Changing an antibody against a Streptomyces HEAT repeat protein

The target is a HEAT repeat domain-containing protein from Streptomyces, or possibly one domain of it. Its site spans helices and loops, mixing charged side chains with nonpolar ones.

Target sequence: MGLTVRVERRIAEDFPGREGEVVGDLLTELVNHLTDRGDQEDKERIAAATLLCGQGRVDRLLDAVQLAKEDWRDVLVGAGLADAGWRERLEADFGPAASSG

Starting antibody Fv: VH: QVQLVQSGAEVKKPGSSVKVSCKASGGTLFRRALGWVRQAPGQGLEWVGSVFPIPDTPNYARKFQGRVTITADKSSNIAYMELTSLRFEDTAVYYCARVKFYSESISVNKFSHLMDVWGQGTTVTVSS VL: QSALTQPPSASGSPGQSVTISCTGTYNDVGLDDYVSWYQQHAGKVPKLMIFEDSKRPSGVPDRFSGSKSGNTASLTVSGLQAEDEADYYCSSFDLSLTLAVFGGGTKLTVL

All structures and binding effects here come from evaluating computer models, not from measurement. Numbering is sequential along each chain. Antibody residues are labelled heavy-chain or light-chain, and the residues they contact are the target's. The baseline is the best design so far.

Trial 1 combines heavy-chain S103Y, at a CDR-H3 serine whose backbone hydrogen-bonds to R73, with light-chain S96H, at a CDR-L3 serine grazing D83. The predicted consequence is greatly weakened binding. Both new residues add contacts with those partners, but heavy-chain R32 and Y102 and light-chain L95 lose packing. The added bulk may displace its neighbors.

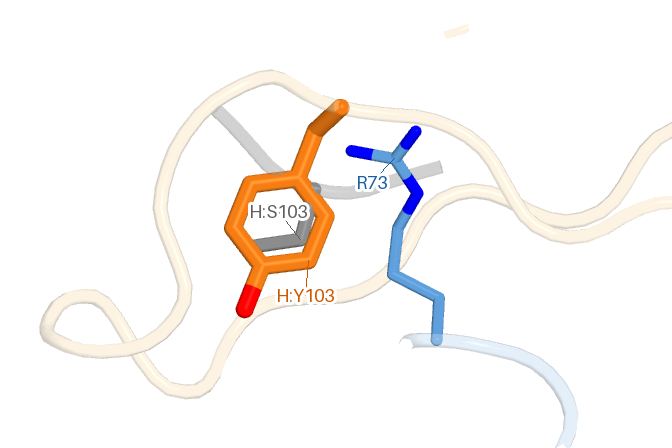
Heavy-chain S103Y beside target R73, with the old side chain gray, the new one orange and the target's residues blue. The close-ups each come from a single predicted structure, whose polar contacts are dashed; a bond that most other predictions lack is treated as absent in the text.

Trial 2 pairs light-chain S96Y with heavy-chain P55G, at a CDR-H2 proline that rests against C53, Q55 and G78. The pair weakens predicted binding. Glycine keeps a backbone hydrogen bond to Q55 but has no side chain to pack, a loss that the tyrosine's new contact with R89 apparently cannot offset.

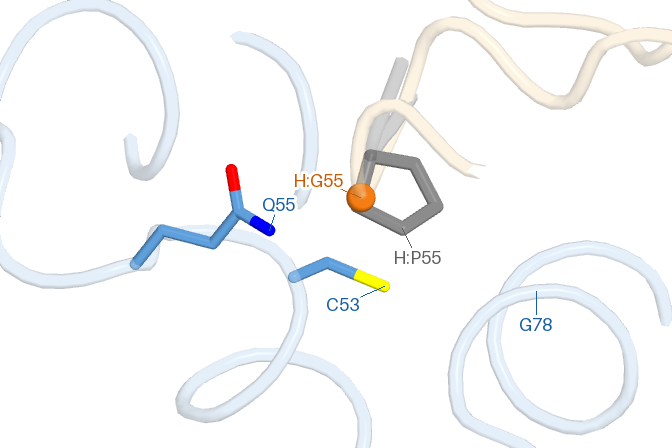
Heavy-chain P55G with target C53, Q55 and G78.

Trial 3 makes heavy-chain P55E and N109I. The CDR-H3 asparagine hydrogen-bonds to R45 and W86 and lies against D83 and A84. One would expect this variant to bind far more weakly than the baseline. Its pose is uncertain, so contacts cannot explain the result.

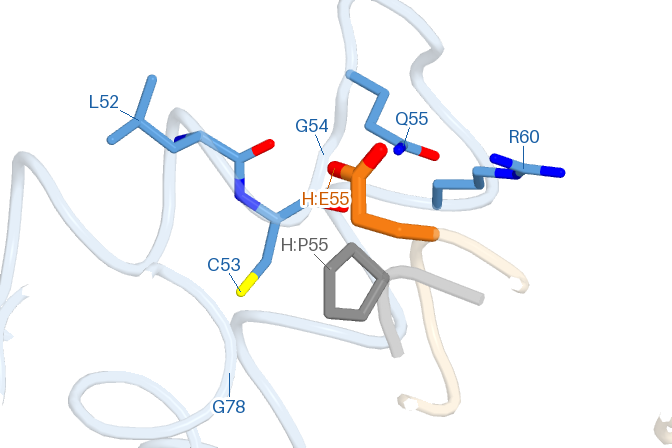
Heavy-chain P55E, laid onto the earlier design's pose, near target C53, Q55, R60 and G78.

Trial 4 makes heavy-chain I54F and F101Y. The CDR-H2 isoleucine sits among C53, D63, A64 and L67, while the CDR-H3 phenylalanine covers V77. Predicted affinity probably sinks below the baseline. Tyrosine still covers V77, but the new phenylalanine misses A64 and heavy-chain P55 leaves C53 and G78, suggesting that the ring crowds CDR-H2.

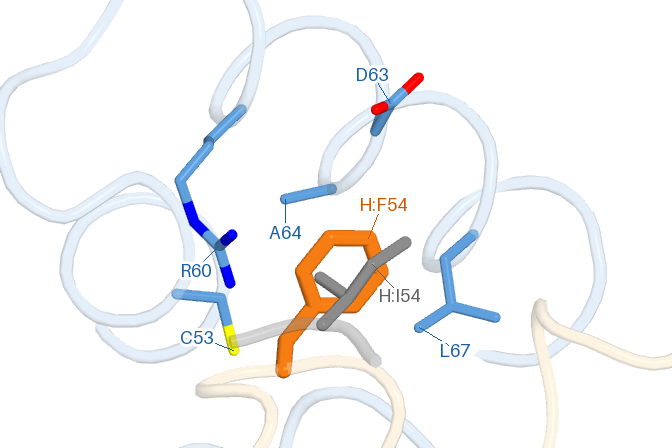
Heavy-chain I54F with target C53, D63, A64 and L67.

Trial 5 joins heavy-chain P55Y to light-chain L95N, at a CDR-L3 leucine nestled against V77, A82 and D83. Honestly, this mutant looks like a step backward in the model. Tyrosine reaches L52 and A79, but heavy-chain D56 loses its salt bridge to R60. The asparagine only skims D83, plausibly because it is too polar for the leucine's patch.

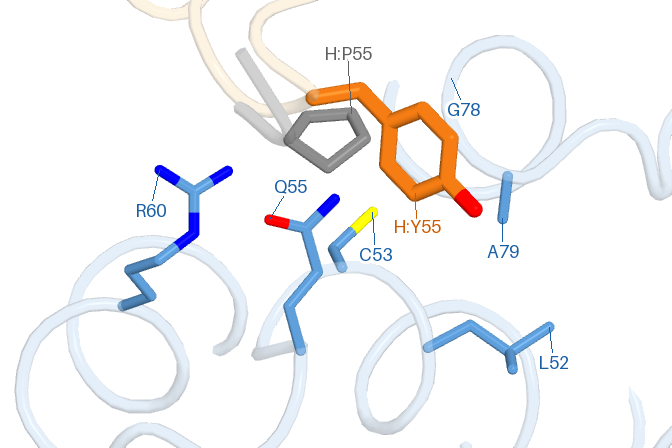
Heavy-chain P55Y with target L52, C53, G78 and A79.

Trial 6 makes heavy-chain P55F and F101E, replacing the proline beside C53 and the ring over V77. The computed consequence is much weaker binding. No reliable pose emerges, though a charge would seem a poor partner for nonpolar V77.

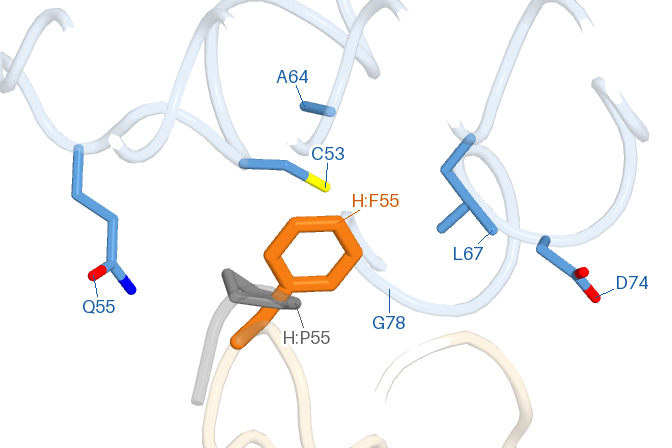
Heavy-chain P55F with target C53, Q55 and G78.

Trial 7 makes heavy-chain F101I, again over V77, and E104H, at a CDR-H3 glutamate that brushes R73. The pair sharply weakens predicted binding. With no dependable pose, the cause is unclear, but isoleucine may be unable to replace a flat ring.

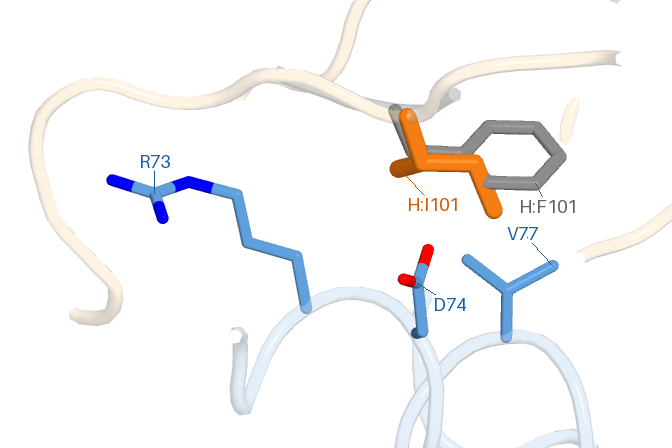
Heavy-chain F101I with target R73, D74 and V77.

Trial 8 makes heavy-chain F52D and D56L in CDR-H2, where the phenylalanine lies on V77 and G78 and the aspartate pairs with R60. One would expect far looser binding than the baseline's. The model finds no convincing pose. Putting charge on a nonpolar patch and removing a salt bridge could each be costly.

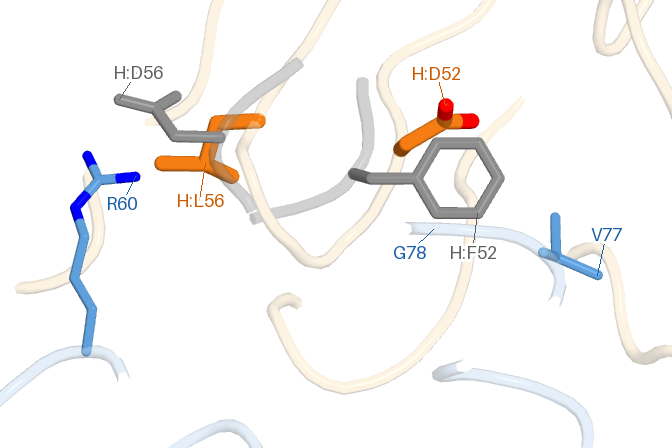
Heavy-chain F52D and D56L with target R60, V77 and G78.

Trial 9 combines heavy-chain Y102I, at a tyrosine resting on R73, with light-chain L95G, at the leucine over V77 and A82. Computed affinity probably falls below the baseline. Both replacements make only glancing contact. Light-chain L97 now reaches V77, but seemingly cannot make up for the lost packing.

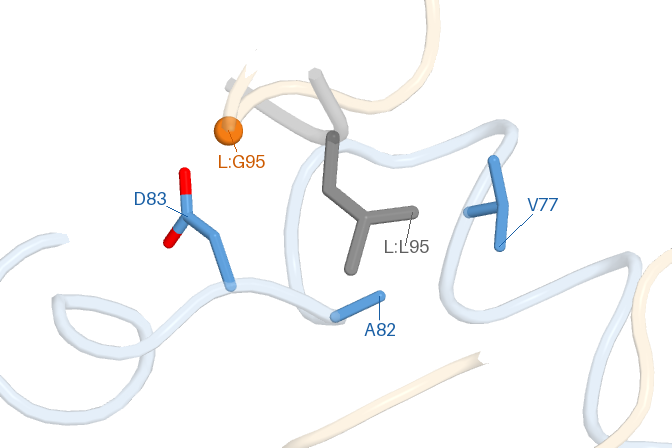
Light-chain L95G with target V77, A82 and D83.

Trial 10 makes heavy-chain F101Y and F111Y, whose original CDR-H3 rings touch V77 and, at the latter position, W72, R73 and A82. This mutant looks like an improvement in the model, and both changes enter the baseline. Heavy-chain Y101 stays on V77, while Y111 trades W72 for V77. Tyrosine may suit this partly charged surface by keeping the ring and adding a polar tip, though neither change is tested alone.

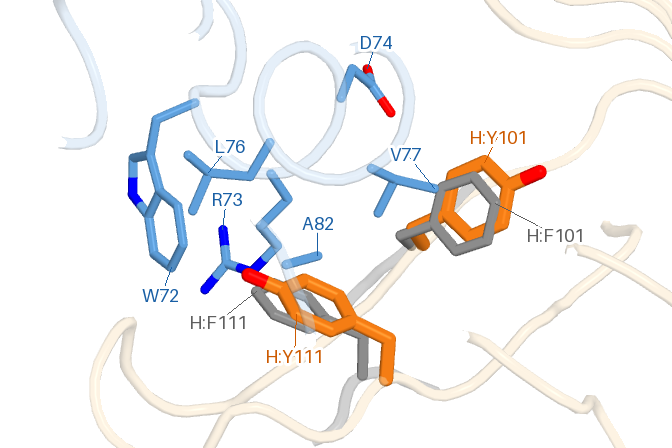
Heavy-chain F101Y and F111Y with target W72, R73, V77 and A82.

Trial 11 makes heavy-chain Y101K and S103E, replacing the ring on V77 and the serine bonded to R73. The predicted consequence is a steep loss of binding. The pose is unresolved, although the result fits a preference for a ring at heavy-chain position 101.

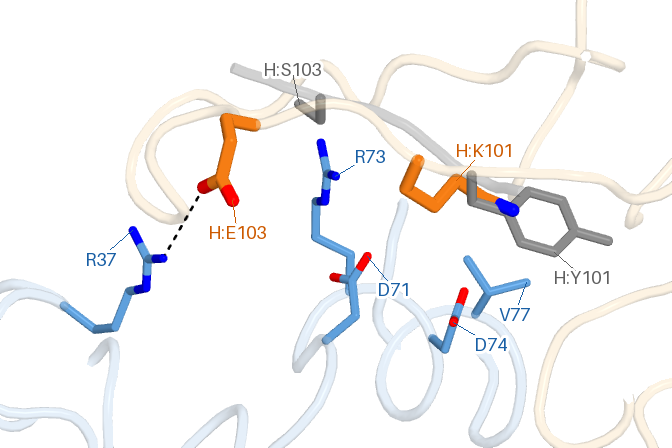
Heavy-chain Y101K and S103E with target R73, D74 and V77.

Trial 12 makes heavy-chain F52I, at the ring by V77 and G78, and I106S. This CDR-H3 isoleucine sits among D42, R45, I46, W72 and L76, with a backbone hydrogen bond to R45. The pair greatly weakens modelled binding. The new isoleucine retains only G78 and the serine has no lasting contact, so a nonpolar anchor has probably been lost.

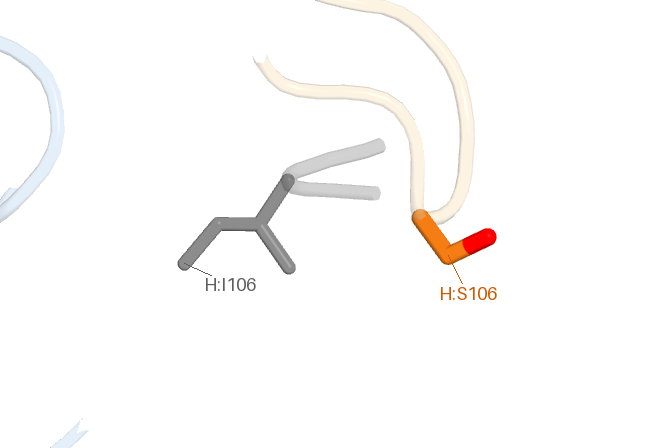
Heavy-chain I106S, with the old binder laid onto the new pose.

Trial 13 makes heavy-chain P55N, at the proline against C53, Q55 and G78, and K100R, at a CDR-H3 lysine with no stable contact. One would expect tighter binding, and both changes carry forward. Asparagine hydrogen-bonds to the C53 backbone and packs against Q55 and R60, while arginine grazes D71. Heavy-chain F52 shifts from V77 to C53 and L67, and D56 loses its salt bridge. A compact hydrogen-bond donor may help CDR-H2 settle into a better fit.

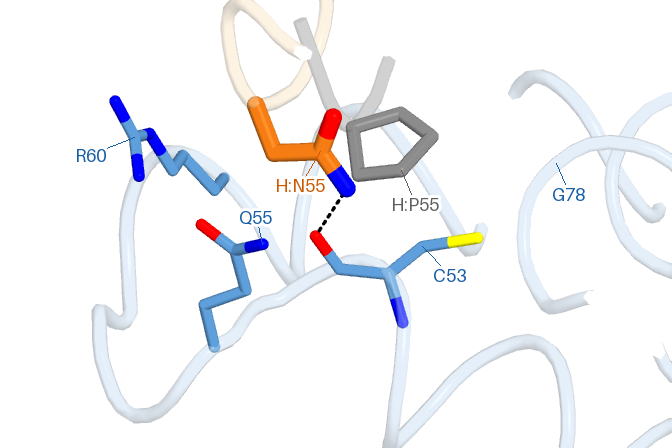
Heavy-chain P55N with target C53, Q55, R60 and G78.

Trial 14 makes heavy-chain Y102W, at the ring on R73, and N109V, at the asparagine bonded to R45. Predicted affinity probably stays level, and the baseline stands. Tryptophan still meets R73, and valine packs against D83 and A84 without the hydrogen bond. That bond may be dispensable, or the changes may cancel.

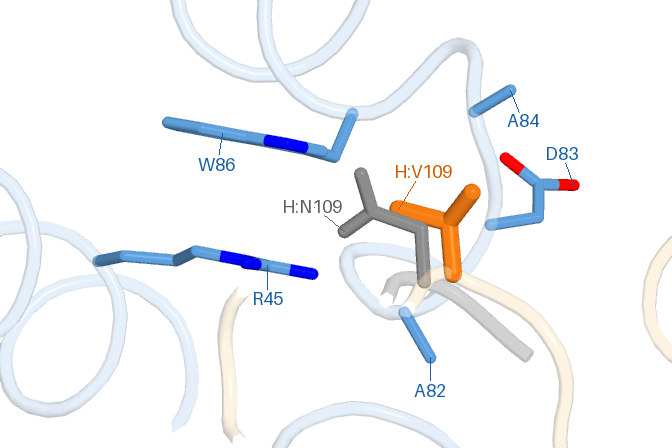
Heavy-chain N109V with target R45, D83 and A84.

Trial 15 combines heavy-chain Y111G, at a ring now touching W72, R73, V77 and A82, with light-chain S96P, beside D83. Honestly, the model makes this look like a long step backward. Proline packs against D83, but glycine hardly reaches R73, and heavy-chain I106 loses R45 and L76. Despite new polar contacts elsewhere, CDR-H3 seems to need the ring's support.

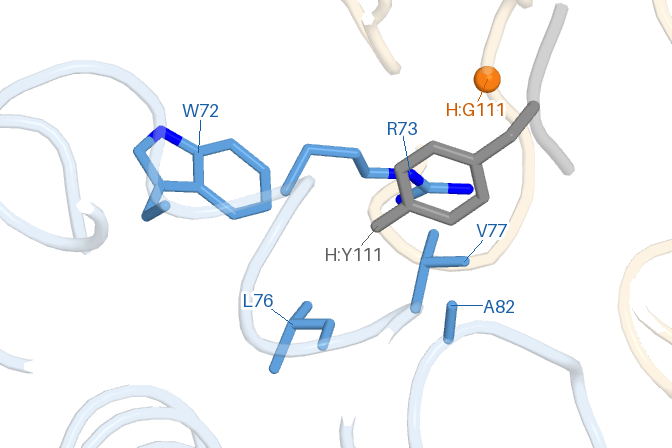
Heavy-chain Y111G with target W72, R73, V77 and A82.

Trial 16 pairs heavy-chain D56L, now only brushing R60, with light-chain L95W, at the leucine on V77, A82 and D83. The computed consequence is greatly weakened binding. The new leucine packs against R60, but tryptophan keeps only V77, and heavy-chain F52 leaves C53 and L67. The larger ring may fit poorly.

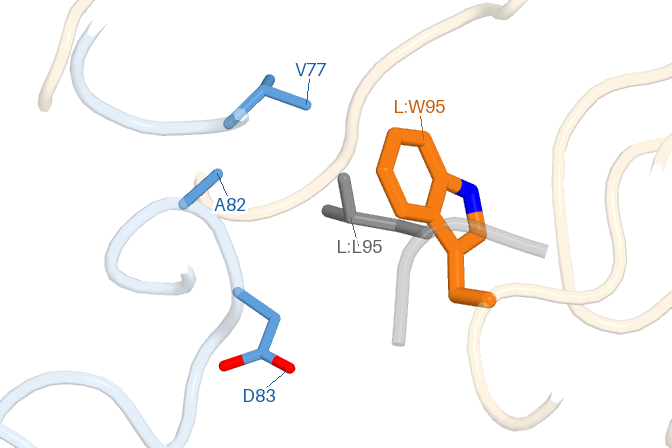
Light-chain L95W with target V77, A82 and D83.

Trial 17 makes heavy-chain A33T, at a CDR-H1 alanine with no persistent contact, and I54V, at the isoleucine now touching R60, D63, A64 and L67. The pair improves predicted binding and joins the baseline. Threonine skims D74, while valine keeps just D63 and A64. These contacts do not explain the gain, though a smaller side chain might ease the fit of CDR-H2.

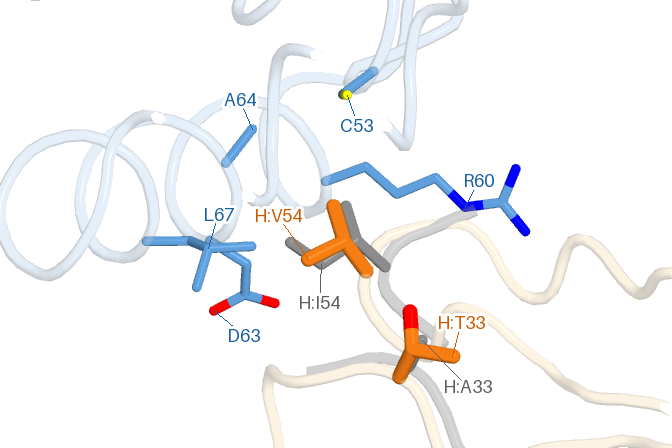
Heavy-chain I54V and A33T with target R60, D63, A64 and L67.

Trial 18 combines heavy-chain N55P, at the asparagine bonded to C53 and R60, with light-chain L95G, at the leucine over V77 and A82. One would expect much weaker binding than the baseline's. Proline restores its earlier contacts, heavy-chain F52 returns from C53 and L67 to V77, and glycine scarcely meets D83. The lost hydrogen bonds and lost leucine packing may both contribute.

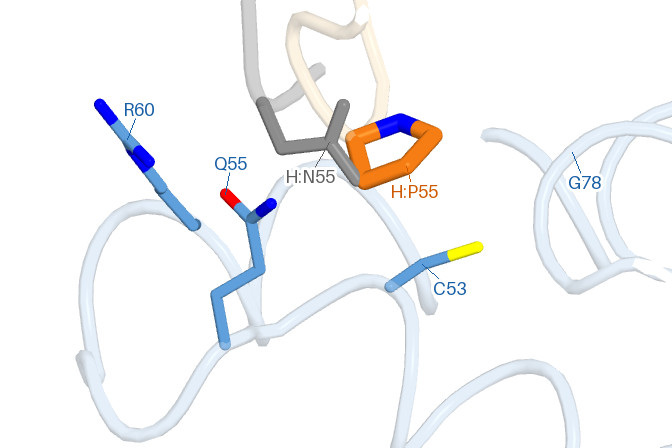
Heavy-chain N55P with target C53, Q55, R60 and G78.

The best design is that of trial 17, carrying heavy-chain A33T, I54V, P55N, K100R, F101Y and F111Y. It has a confidently modelled interface and is predicted to bind far better than the starting antibody.

Final sequence: VH: QVQLVQSGAEVKKPGSSVKVSCKASGGTLFRRTLGWVRQAPGQGLEWVGSVFPVNDTPNYARKFQGRVTITADKSSNIAYMELTSLRFEDTAVYYCARVRYYSESISVNKYSHLMDVWGQGTTVTVSS VL: QSALTQPPSASGSPGQSVTISCTGTYNDVGLDDYVSWYQQHAGKVPKLMIFEDSKRPSGVPDRFSGSKSGNTASLTVSGLQAEDEADYYCSSFDLSLTLAVFGGGTKLTVL

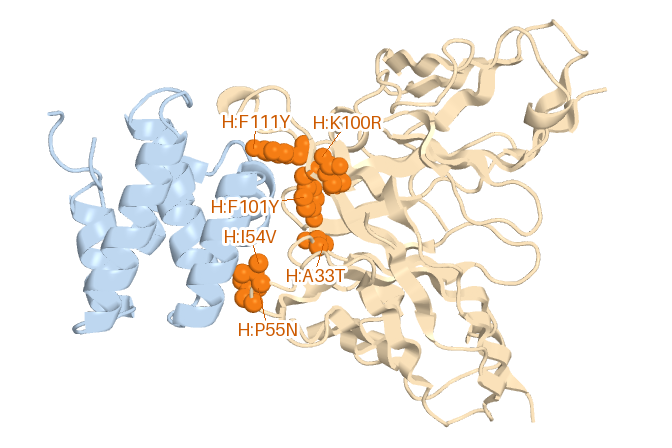
The final complex, with the target pale blue, the binder pale orange and side chains that differ from the start as orange spheres.

Because every trial pairs changes, preferences at single positions remain inferences. In CDR-H3, the predictions favor tyrosines at heavy-chain 101 and 111 around target V77, an aromatic ring at heavy-chain 102 against R73, and heavy-chain I106 anchored by I46, W72 and L76. Light-chain L95 supplies a medium-sized nonpolar cover for V77 and A82.

In CDR-H2, they favor heavy-chain F52 against C53 and L67, a compact valine at heavy-chain 54, and an asparagine at heavy-chain 55 that bonds to the target backbone. Heavy-chain R31, R32 and K74, never varied, form salt bridges with the target's acidic E70, D71, D74 and D63.

The predictions argue against stripping away the nonpolar anchors, placing charge against V77, and putting large rings at heavy-chain 54 or 55 or light-chain 95. A new contact is favored only when the surrounding interface also fits well.